# Substitutions in a minibinder against a T9SS type A sorting domain

The target was the T9SS type A sorting domain-containing protein from *Phaeodactylibacter xiamenensis*.

Target sequence: MPTSTAEEEQAEASATAFPNPFQERFSLSLRPGWLPVDAWLEVYDAVGRRVRRQPLRAGVNSVELSRQPGGVYVWRVVQRGQVLGVGKIVKW

Starting binder sequence: DFFFFDREMILFLIRRFTANPSAGSFNGITREELKRMIRRMAREGGLPPEEAERFLRLLEERR

Co-folded model of the target and the binder:
């Protein structure tokens, strides 16, 4: 009996970030099969300033923060105004 | 420390932790960190106090 379980899996596996902590850049891995049309990564520093915004593509996305100081950053994945991923990552 | 989490990000995280009650963290964010953010939003007027209490109870129901 095919019943959908995609709702739970879609929300849970949309993005993960590594390594944590990172030195200059980290990778953001998107769930296989998820299509990042009109999808963006946004990274915010500890005082809420957006320090990076970049379009996403399927698979693994490299995120450069070498010009930012060490500290705590929060990232989010947004598609058409909807938040589909959130995480915290630490930079050396 | 880190205190830029807007309301949408908090709601997303609440859904994640309630859907996975055994998880102690999600994408580098611990249950305790999320609780602190919810309490802060309630103090600053970003979240109704009744809703904040309900969300905090949900985050502890794993007991």
């Amino acid at each position: 009996m095919p019943t959908s379980t995609a709702e739970e899996e879609q929300a849970e596996a949309s993005a993960t970030a590594f390594p944590n902590p990172f030195q200059e850049r980290f990778s953001l891995s998107l769930r296989p099969g998820w299509l990042p049309v009109d999808a963006w990564l946004e990274v915010y520093d500890a005082v809420g300033r957006r320090v990076r915004r970049q379009p996403l593509r399927a698979g693994v996305n490299s995120v450069e923060l070498s010009r930012q100081p060490g500290g705590v950053y929060v990232w989010r994945v947004v598609q058409r105004g909807q938040v589909l991923g959130v995480g915290k990552i630490v930079k050396w | 420390d880190f205190f830029f989490f807007d309301r949408e990000m908090i709601l997303f995280l609440i859904r994640r932790f309630t859907a996975n009650p055994s998880a102690g963290s999600f994408n580098g964010i611990t249950r305790e960190e999320l609780k602190r953010m919810i309490r802060r939003m309630a103090r600053e007027g970003g979240l109704p106090p009744e809703e904040a209490e309900r969300f905090l109870r949900l985050l502890e129901e794993r007991r």

All structures and binding effects described here were computed, not measured.

## F12Q and N20K

The variant with F12Q and N20K underperformed in silico against the starting design, which served as the template. In the binder's first helix, F12 had lain across target strand residues V83, L84, G85 and V86. Glutamine hydrogen-bonded to the L84 backbone but packed against only L84 and V86. Binder loop residue K20 merely grazed target E7, and binder R16 lost contact with target E12. A polar side chain may have covered this nonpolar patch too poorly.

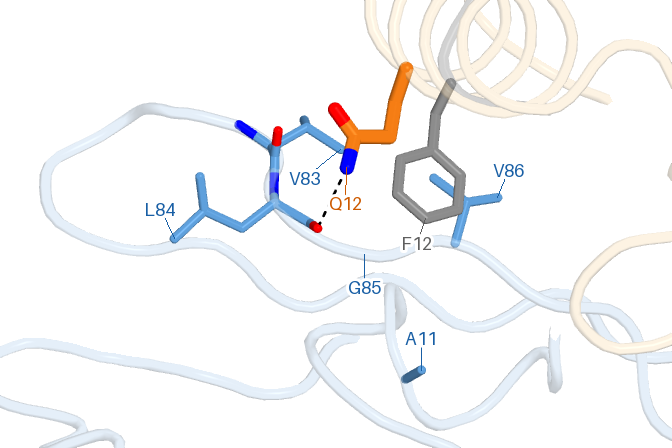
F12Q beside target A11 and V83 to V86, with the old side chain in gray, the new one in orange and target residues in blue. Here and below, any dashes link polar atoms that lie close in one sampled model; the text counts only contacts that most of the models share.

## E8H, F12R and I29R

Combining E8H, F12R and I29R greatly reduced predicted binding. In the template, helix residues E8 and F12 had both met target V83, while loop residue I29 rested against target G87 and K88. The variant could not be placed reliably. Replacing two hydrophobic contact residues with charged arginines was a plausible cause, particularly beside the target's positive K88.

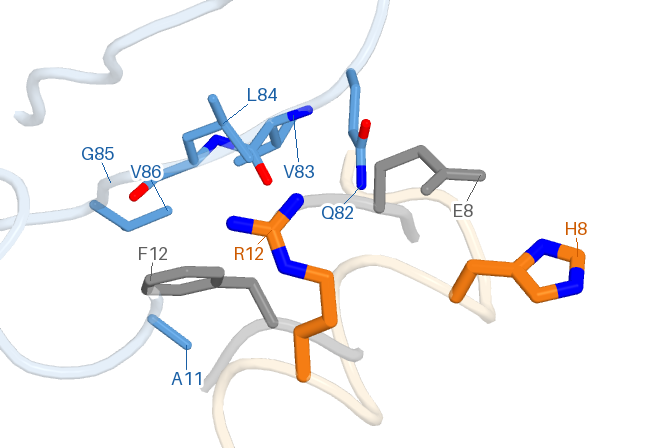
F12R and E8H, overlaid on the template's pose, near target A11 and Q82 to V86.

## F3I, D6E and N27Y

With the loop substitutions F3I, D6E and N27Y, the binder underperformed by a wide margin in silico. Binder N27 had hydrogen-bonded to the target backbone at A15, V86 and K88 and packed against W75. The variant adopted a different pose, with Y27 against target Y44, G48 and V74. Binder E6 also lacked the salt bridge that D6 had made with target R76. The short side chains of N27 and D6 may have provided a geometry that longer ones could not reproduce.

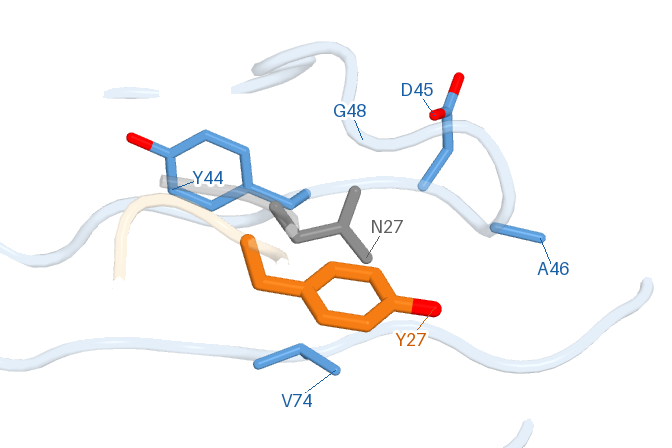
N27Y near target Y44, G48 and V74, with the old binder overlaid on the variant's pose.

## F5W, R16K and E33D

Predicted binding was essentially unchanged by F5W, R16K and E33D, so the template was retained. In the binder's opening loop, W5 only brushed target V74, against which F5 had packed. K16 in the first helix formed a salt bridge with target E12, and D33 in the second preserved the one with target K88. These conservative exchanges may have been individually harmless, or small gains and losses may have cancelled.

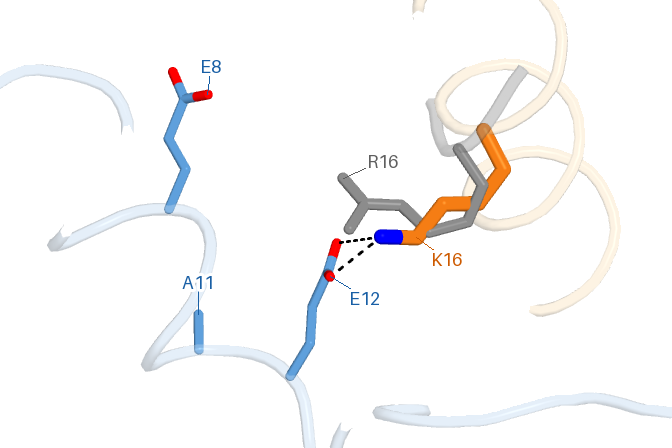
R16K with target E8, A11 and E12.

## F3I and E33S

Pairing F3I with E33S reduced predicted binding. Binder I3 settled against target V72, V74 and K88, whereas F3 had only skimmed A46. However, serine gave up the salt bridge from binder E33 to K88, and the backbone hydrogen bond from binder G28 to that lysine also disappeared. The polar losses seemed to outweigh the new packing.

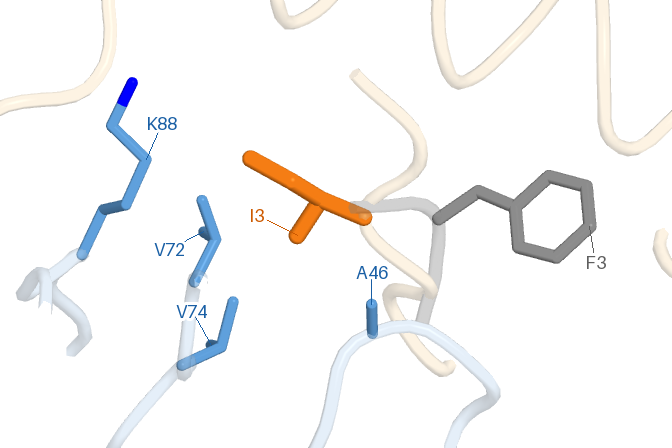
F3I with target A46, V72, V74 and K88.

## F12L, R16Q and G28Q

The variant carrying F12L, R16Q and G28Q fell far below the template in silico and had no dependable pose. Binder F12 had covered target V83 to V86, R16 had touched target E12, and the G28 backbone had bonded to target K88. Leucine offers less surface than phenylalanine, and glycine permits loop conformations that glutamine disfavors. Either could have mattered, but the three effects were inseparable.

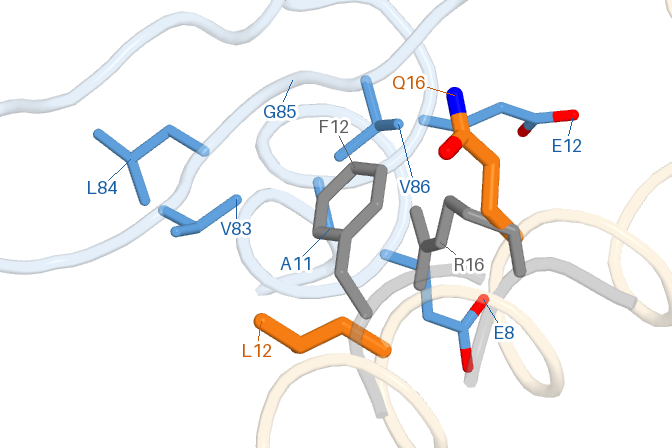
F12L and R16Q, overlaid on the template's pose, near target E12 and V83 to V86.

## M9Q and I29N

Predicted binding dropped sharply with M9Q and I29N. From the binder's first helix, M9 had packed against target R76 and V86, while loop residue I29 had met target G87 and K88. No reliable arrangement emerged for the variant. Amides are costly to bury without hydrogen-bond partners, so these positions probably benefited from their nonpolar side chains.

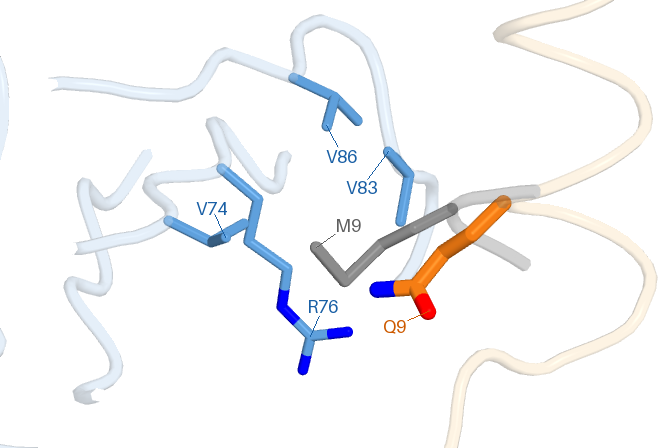
M9Q, overlaid on the template's pose, among target V74, R76, V83 and V86.

## F2L and N20S

F2L and N20S left predicted binding about the same and were not carried forward. Near the binder's N terminus, L2 packed against target K88, where F2 had made only glancing contact with A46. Binder loop position 20 had no lasting contact as either asparagine or serine. Extra packing from position 2 thus brought no evident net benefit.

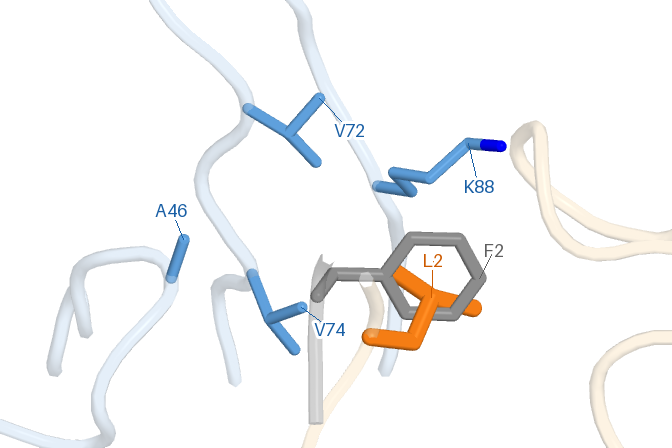
F2L with target A46, V72, V74 and K88.

## F4L, L13F and N20Y

Together, F4L, L13F and N20Y underperformed in silico. Binder loop residue F4 had rested on target Y44 and G48, while leucine met V47 and G48. In the helix, F13 still touched target V86, and binder Y20 gained a hydrogen bond to target E12.

The pose shifted, however. Binder F12 lost target V83, I29 lost G87, and N27 lost its bond to the A15 backbone, although it gained packing against V86. Disturbing these contacts apparently cost more than the new ones supplied.

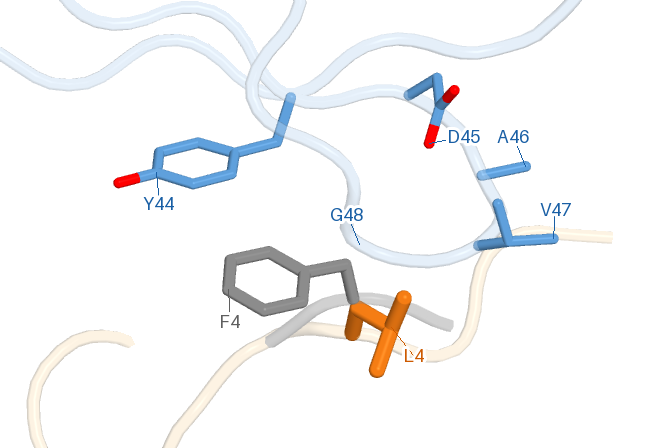
F4L beside target Y44 to G48.

## D6A and L13F

The combination of D6A and L13F strongly reduced predicted binding. Alanine removed the binder's salt bridge to target R76, while F13 stayed against target V86. The pose again shifted, shedding the same contacts with target V83, A15 and G87. Because this variant and the previous one shared L13F, the larger ring may have displaced the binder, with the missing salt bridge adding a further penalty.

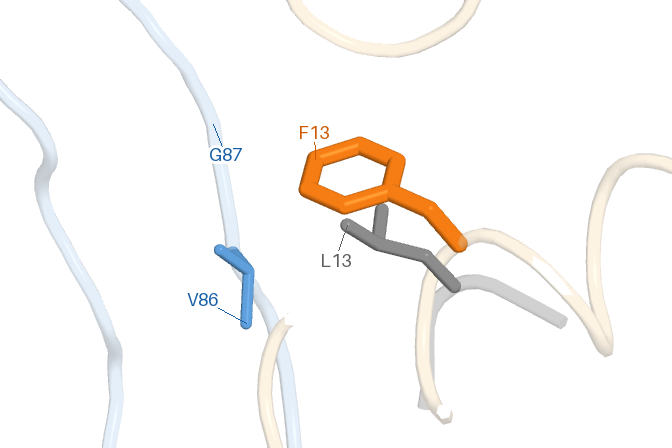
L13F beside target V86 and G87.

## R16Q and T18V

The first-helix substitutions R16Q and T18V improved predicted binding, and this variant became the template. Binder R16 had simply packed against target E12, whereas glutamine formed a hydrogen bond with it. Position 18 made no persistent target contact before or after, so any contribution from valine was probably indirect.

The hydrogen bond offered a plausible explanation, though neither substitution was tested alone. R16Q had also accompanied F12L and G28Q, and this outcome suggested that those partners lay behind the earlier decline.

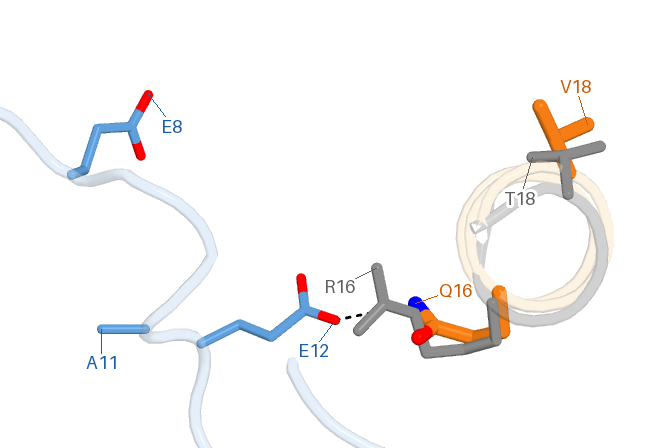
R16Q and T18V with target E8, A11 and E12.

## L13F and N27I

Introduced into the new template, L13F and N27I greatly reduced predicted binding and left the binder's placement uncertain. Isoleucine has no side-chain amide with which to reproduce the bonds from binder N27 to the target backbone at A15 and V86. That deficit may have compounded crowding by F13 at target V86.

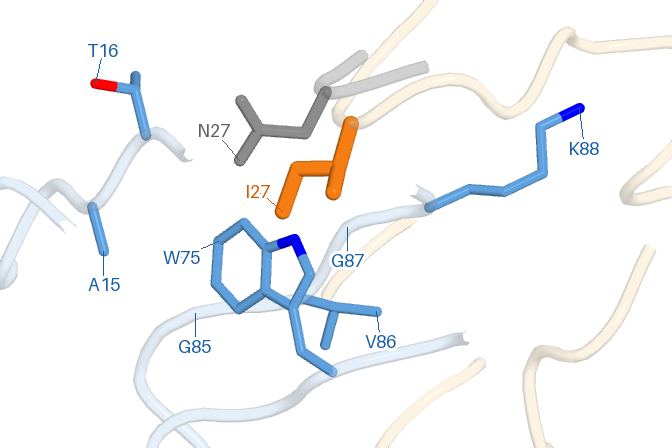
N27I, overlaid on the template's pose, near target A15, W75 and G85 to K88.

## L13F and E33Y

A variant with L13F and E33Y underperformed heavily in silico. The template's L13 had packed against target V86, and its E33 had paired with target K88. With no trustworthy pose, the new contacts were unknown. Tyrosine lacks the charge needed for that salt bridge, and added bulk at position 13 remained a possible second cause.

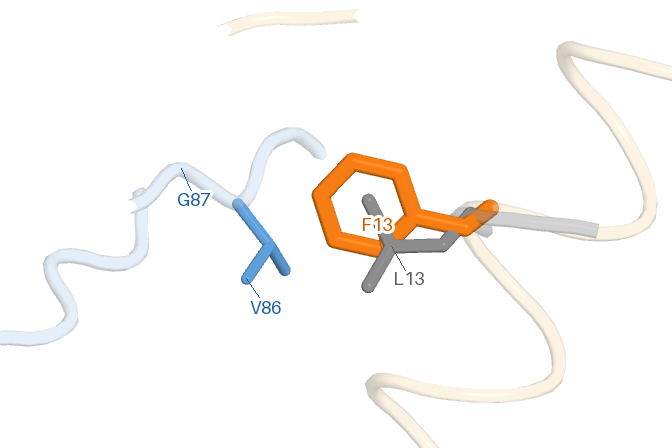
L13F with target V86 and G87.

## F3S, F4A and E33Q

Predicted binding was much reduced by F3S, F4A and E33Q. In this template, binder F3 lay against target V72 and K88, and F4 against G48. Neither small replacement maintained contact, and the pose moved. Binder Q33 still hydrogen-bonded to target K88 but could not form a salt bridge. Losing both aromatic rings and a charge pair probably left too little to hold this region in place.

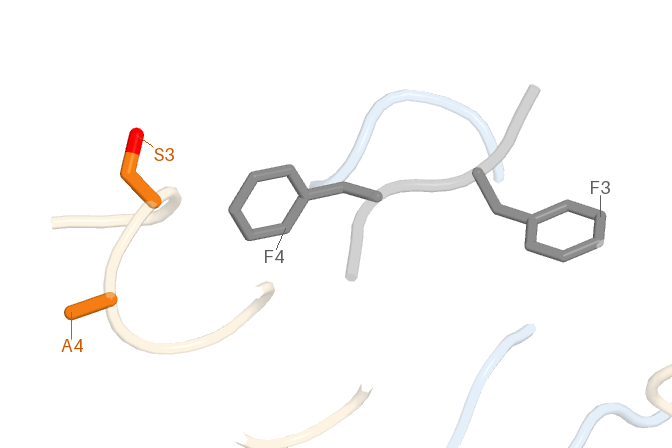
F4A and F3S, with the old binder overlaid on the variant's pose and no target residue near enough to draw.

## F5L, E8A and F12Y

The variant with F5L, E8A and F12Y outperformed the template in silico and replaced it. Binder Y12 kept the packing across target V83 to V86 and also reached target E12. Binder L5 touched target V74 and V86 only lightly, and A8, like E8 in the preceding template, scarcely met V83.

Tyrosine plausibly suited a nonpolar patch with a polar border, since it retains the ring and adds a hydroxyl. Alanine's preference for helices or the smaller residue at position 5 could also have contributed.

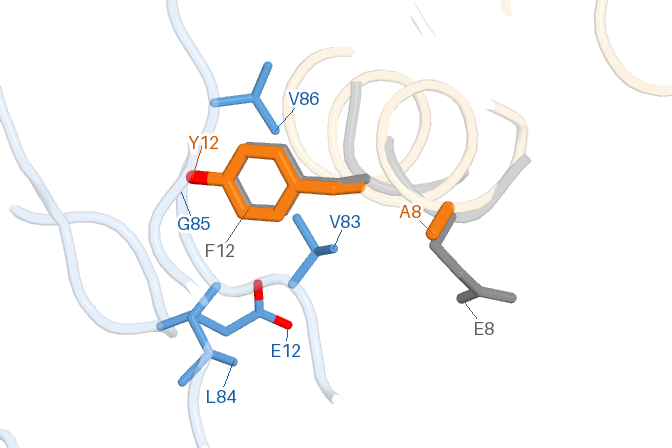
F12Y and E8A with target E12 and V83 to V86.

## E32R and L47M

E32R and L47M made no appreciable difference to predicted binding, and the template stayed. Binder position 32 in the second helix and position 47 in a loop had no sustained target contact in either design. This probably explained why even a charge reversal next to binder E33 was tolerated.

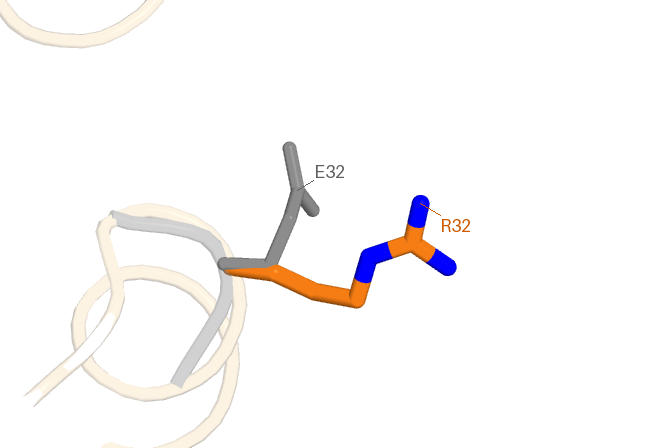
E32R, with no target residue close enough to show.

## I14V and G24S

With I14V and G24S, predicted binding was effectively unchanged, and neither was kept. Binder positions 14 in the first helix and 24 in the following loop did not engage the target before or after. Binder M9 gained packing against target V74, without an evident advantage.

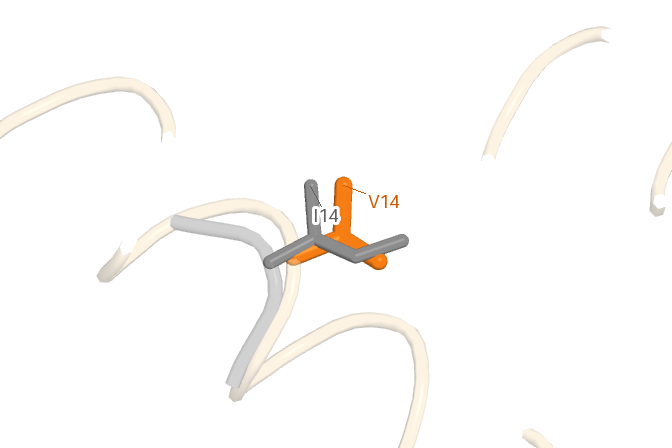
I14V, with no target residue within drawing distance.

## F4H, I14V and E50A

The variant bearing F4H, I14V and E50A roughly matched the template in silico and was not adopted. Binder H4 kept contact with target G48, lost Y44 and formed a backbone-to-backbone hydrogen bond with A46. Binder L5 and M9 gained packing against target V74, while V14 and the third helix's A50 made no regular contact. The gains may have offset the lost contact with Y44.

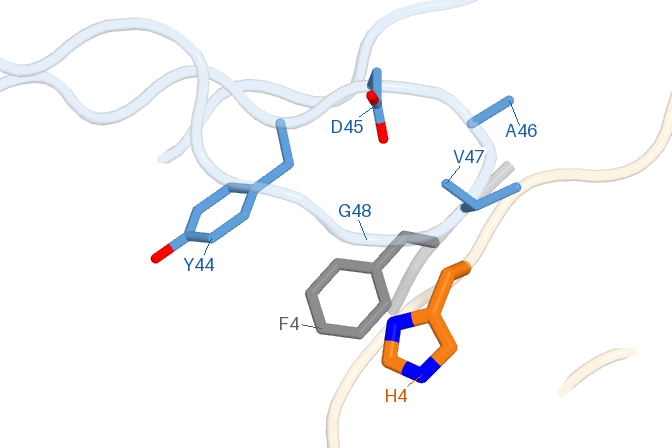
F4H beside target Y44 to G48.

## F3R and A19L

F3R and A19L caused a large reduction in predicted binding, leaving the template in place. Binder F3 had covered target V72, V74 and K88, whereas R3 made a backbone-to-backbone hydrogen bond with A46. Binder F2 took over the vacated patch, and L19 in the first helix only grazed target E12. Arginine was plausibly a poor match for two valines and a lysine, but since F2 filled in, the contacts did not fully explain the size of the drop.

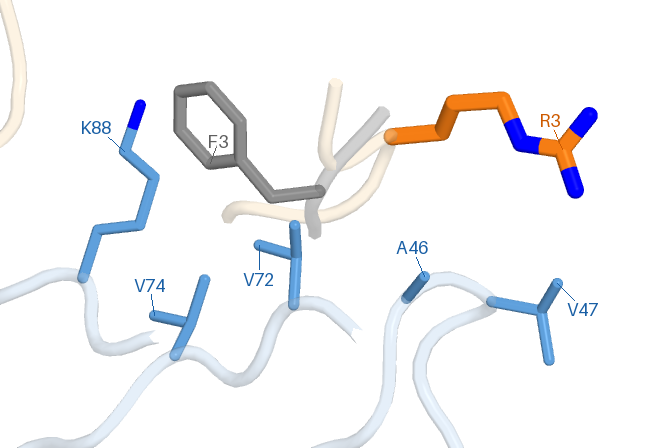
F3R with target A46, V47, V72, V74 and K88.

## The design with F5L, E8A, F12Y, R16Q and T18V

The best design overall carried F5L, E8A, F12Y, R16Q and T18V. It far outperformed the starting binder in silico, and its interface was modelled with confidence.

Final binder sequence: DFFFLDRAMILYLIRQFVANPSAGSFNGITREELKRMIRRMAREGGLPPEEAERFLRLLEERR

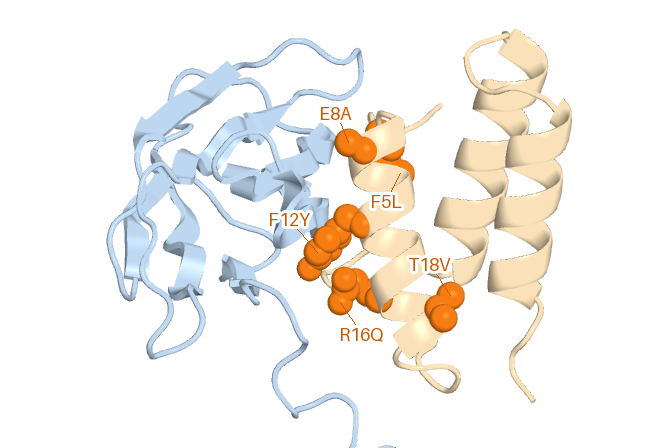
The whole final complex, with the target in pale blue, the binder in pale orange and side chains that differ from the start as orange spheres.

## What the predictions favored

Every variant combined substitutions, so preferences at single positions remain inferences. Along target V83 to V86, the predictions favored an aromatic residue at binder position 12, with tyrosine in the best design, flanked by nonpolar M9 and L13. Hydrophobic binder residues also suited position 3, against target V72, V74 and K88, and position 29, against G87 and K88. Binder F4 covered target Y44 and G48, although histidine was tolerated there.

The favored polar contacts included acidic binder residues at position 6, facing target R76, and position 33, facing K88. Binder N27 and G28 supplied hydrogen bonds, with the asparagine engaging the target backbone. Glutamine at binder position 16 accompanied an improvement, though in the final model it was binder R15 that paired with target E12.

The predictions argued against phenylalanine at binder position 13, replacing N27 or G28, removing either acidic charge, and exchanging the packing residues at 3, 9, 12 or 29 for small polar, amide or charged side chains.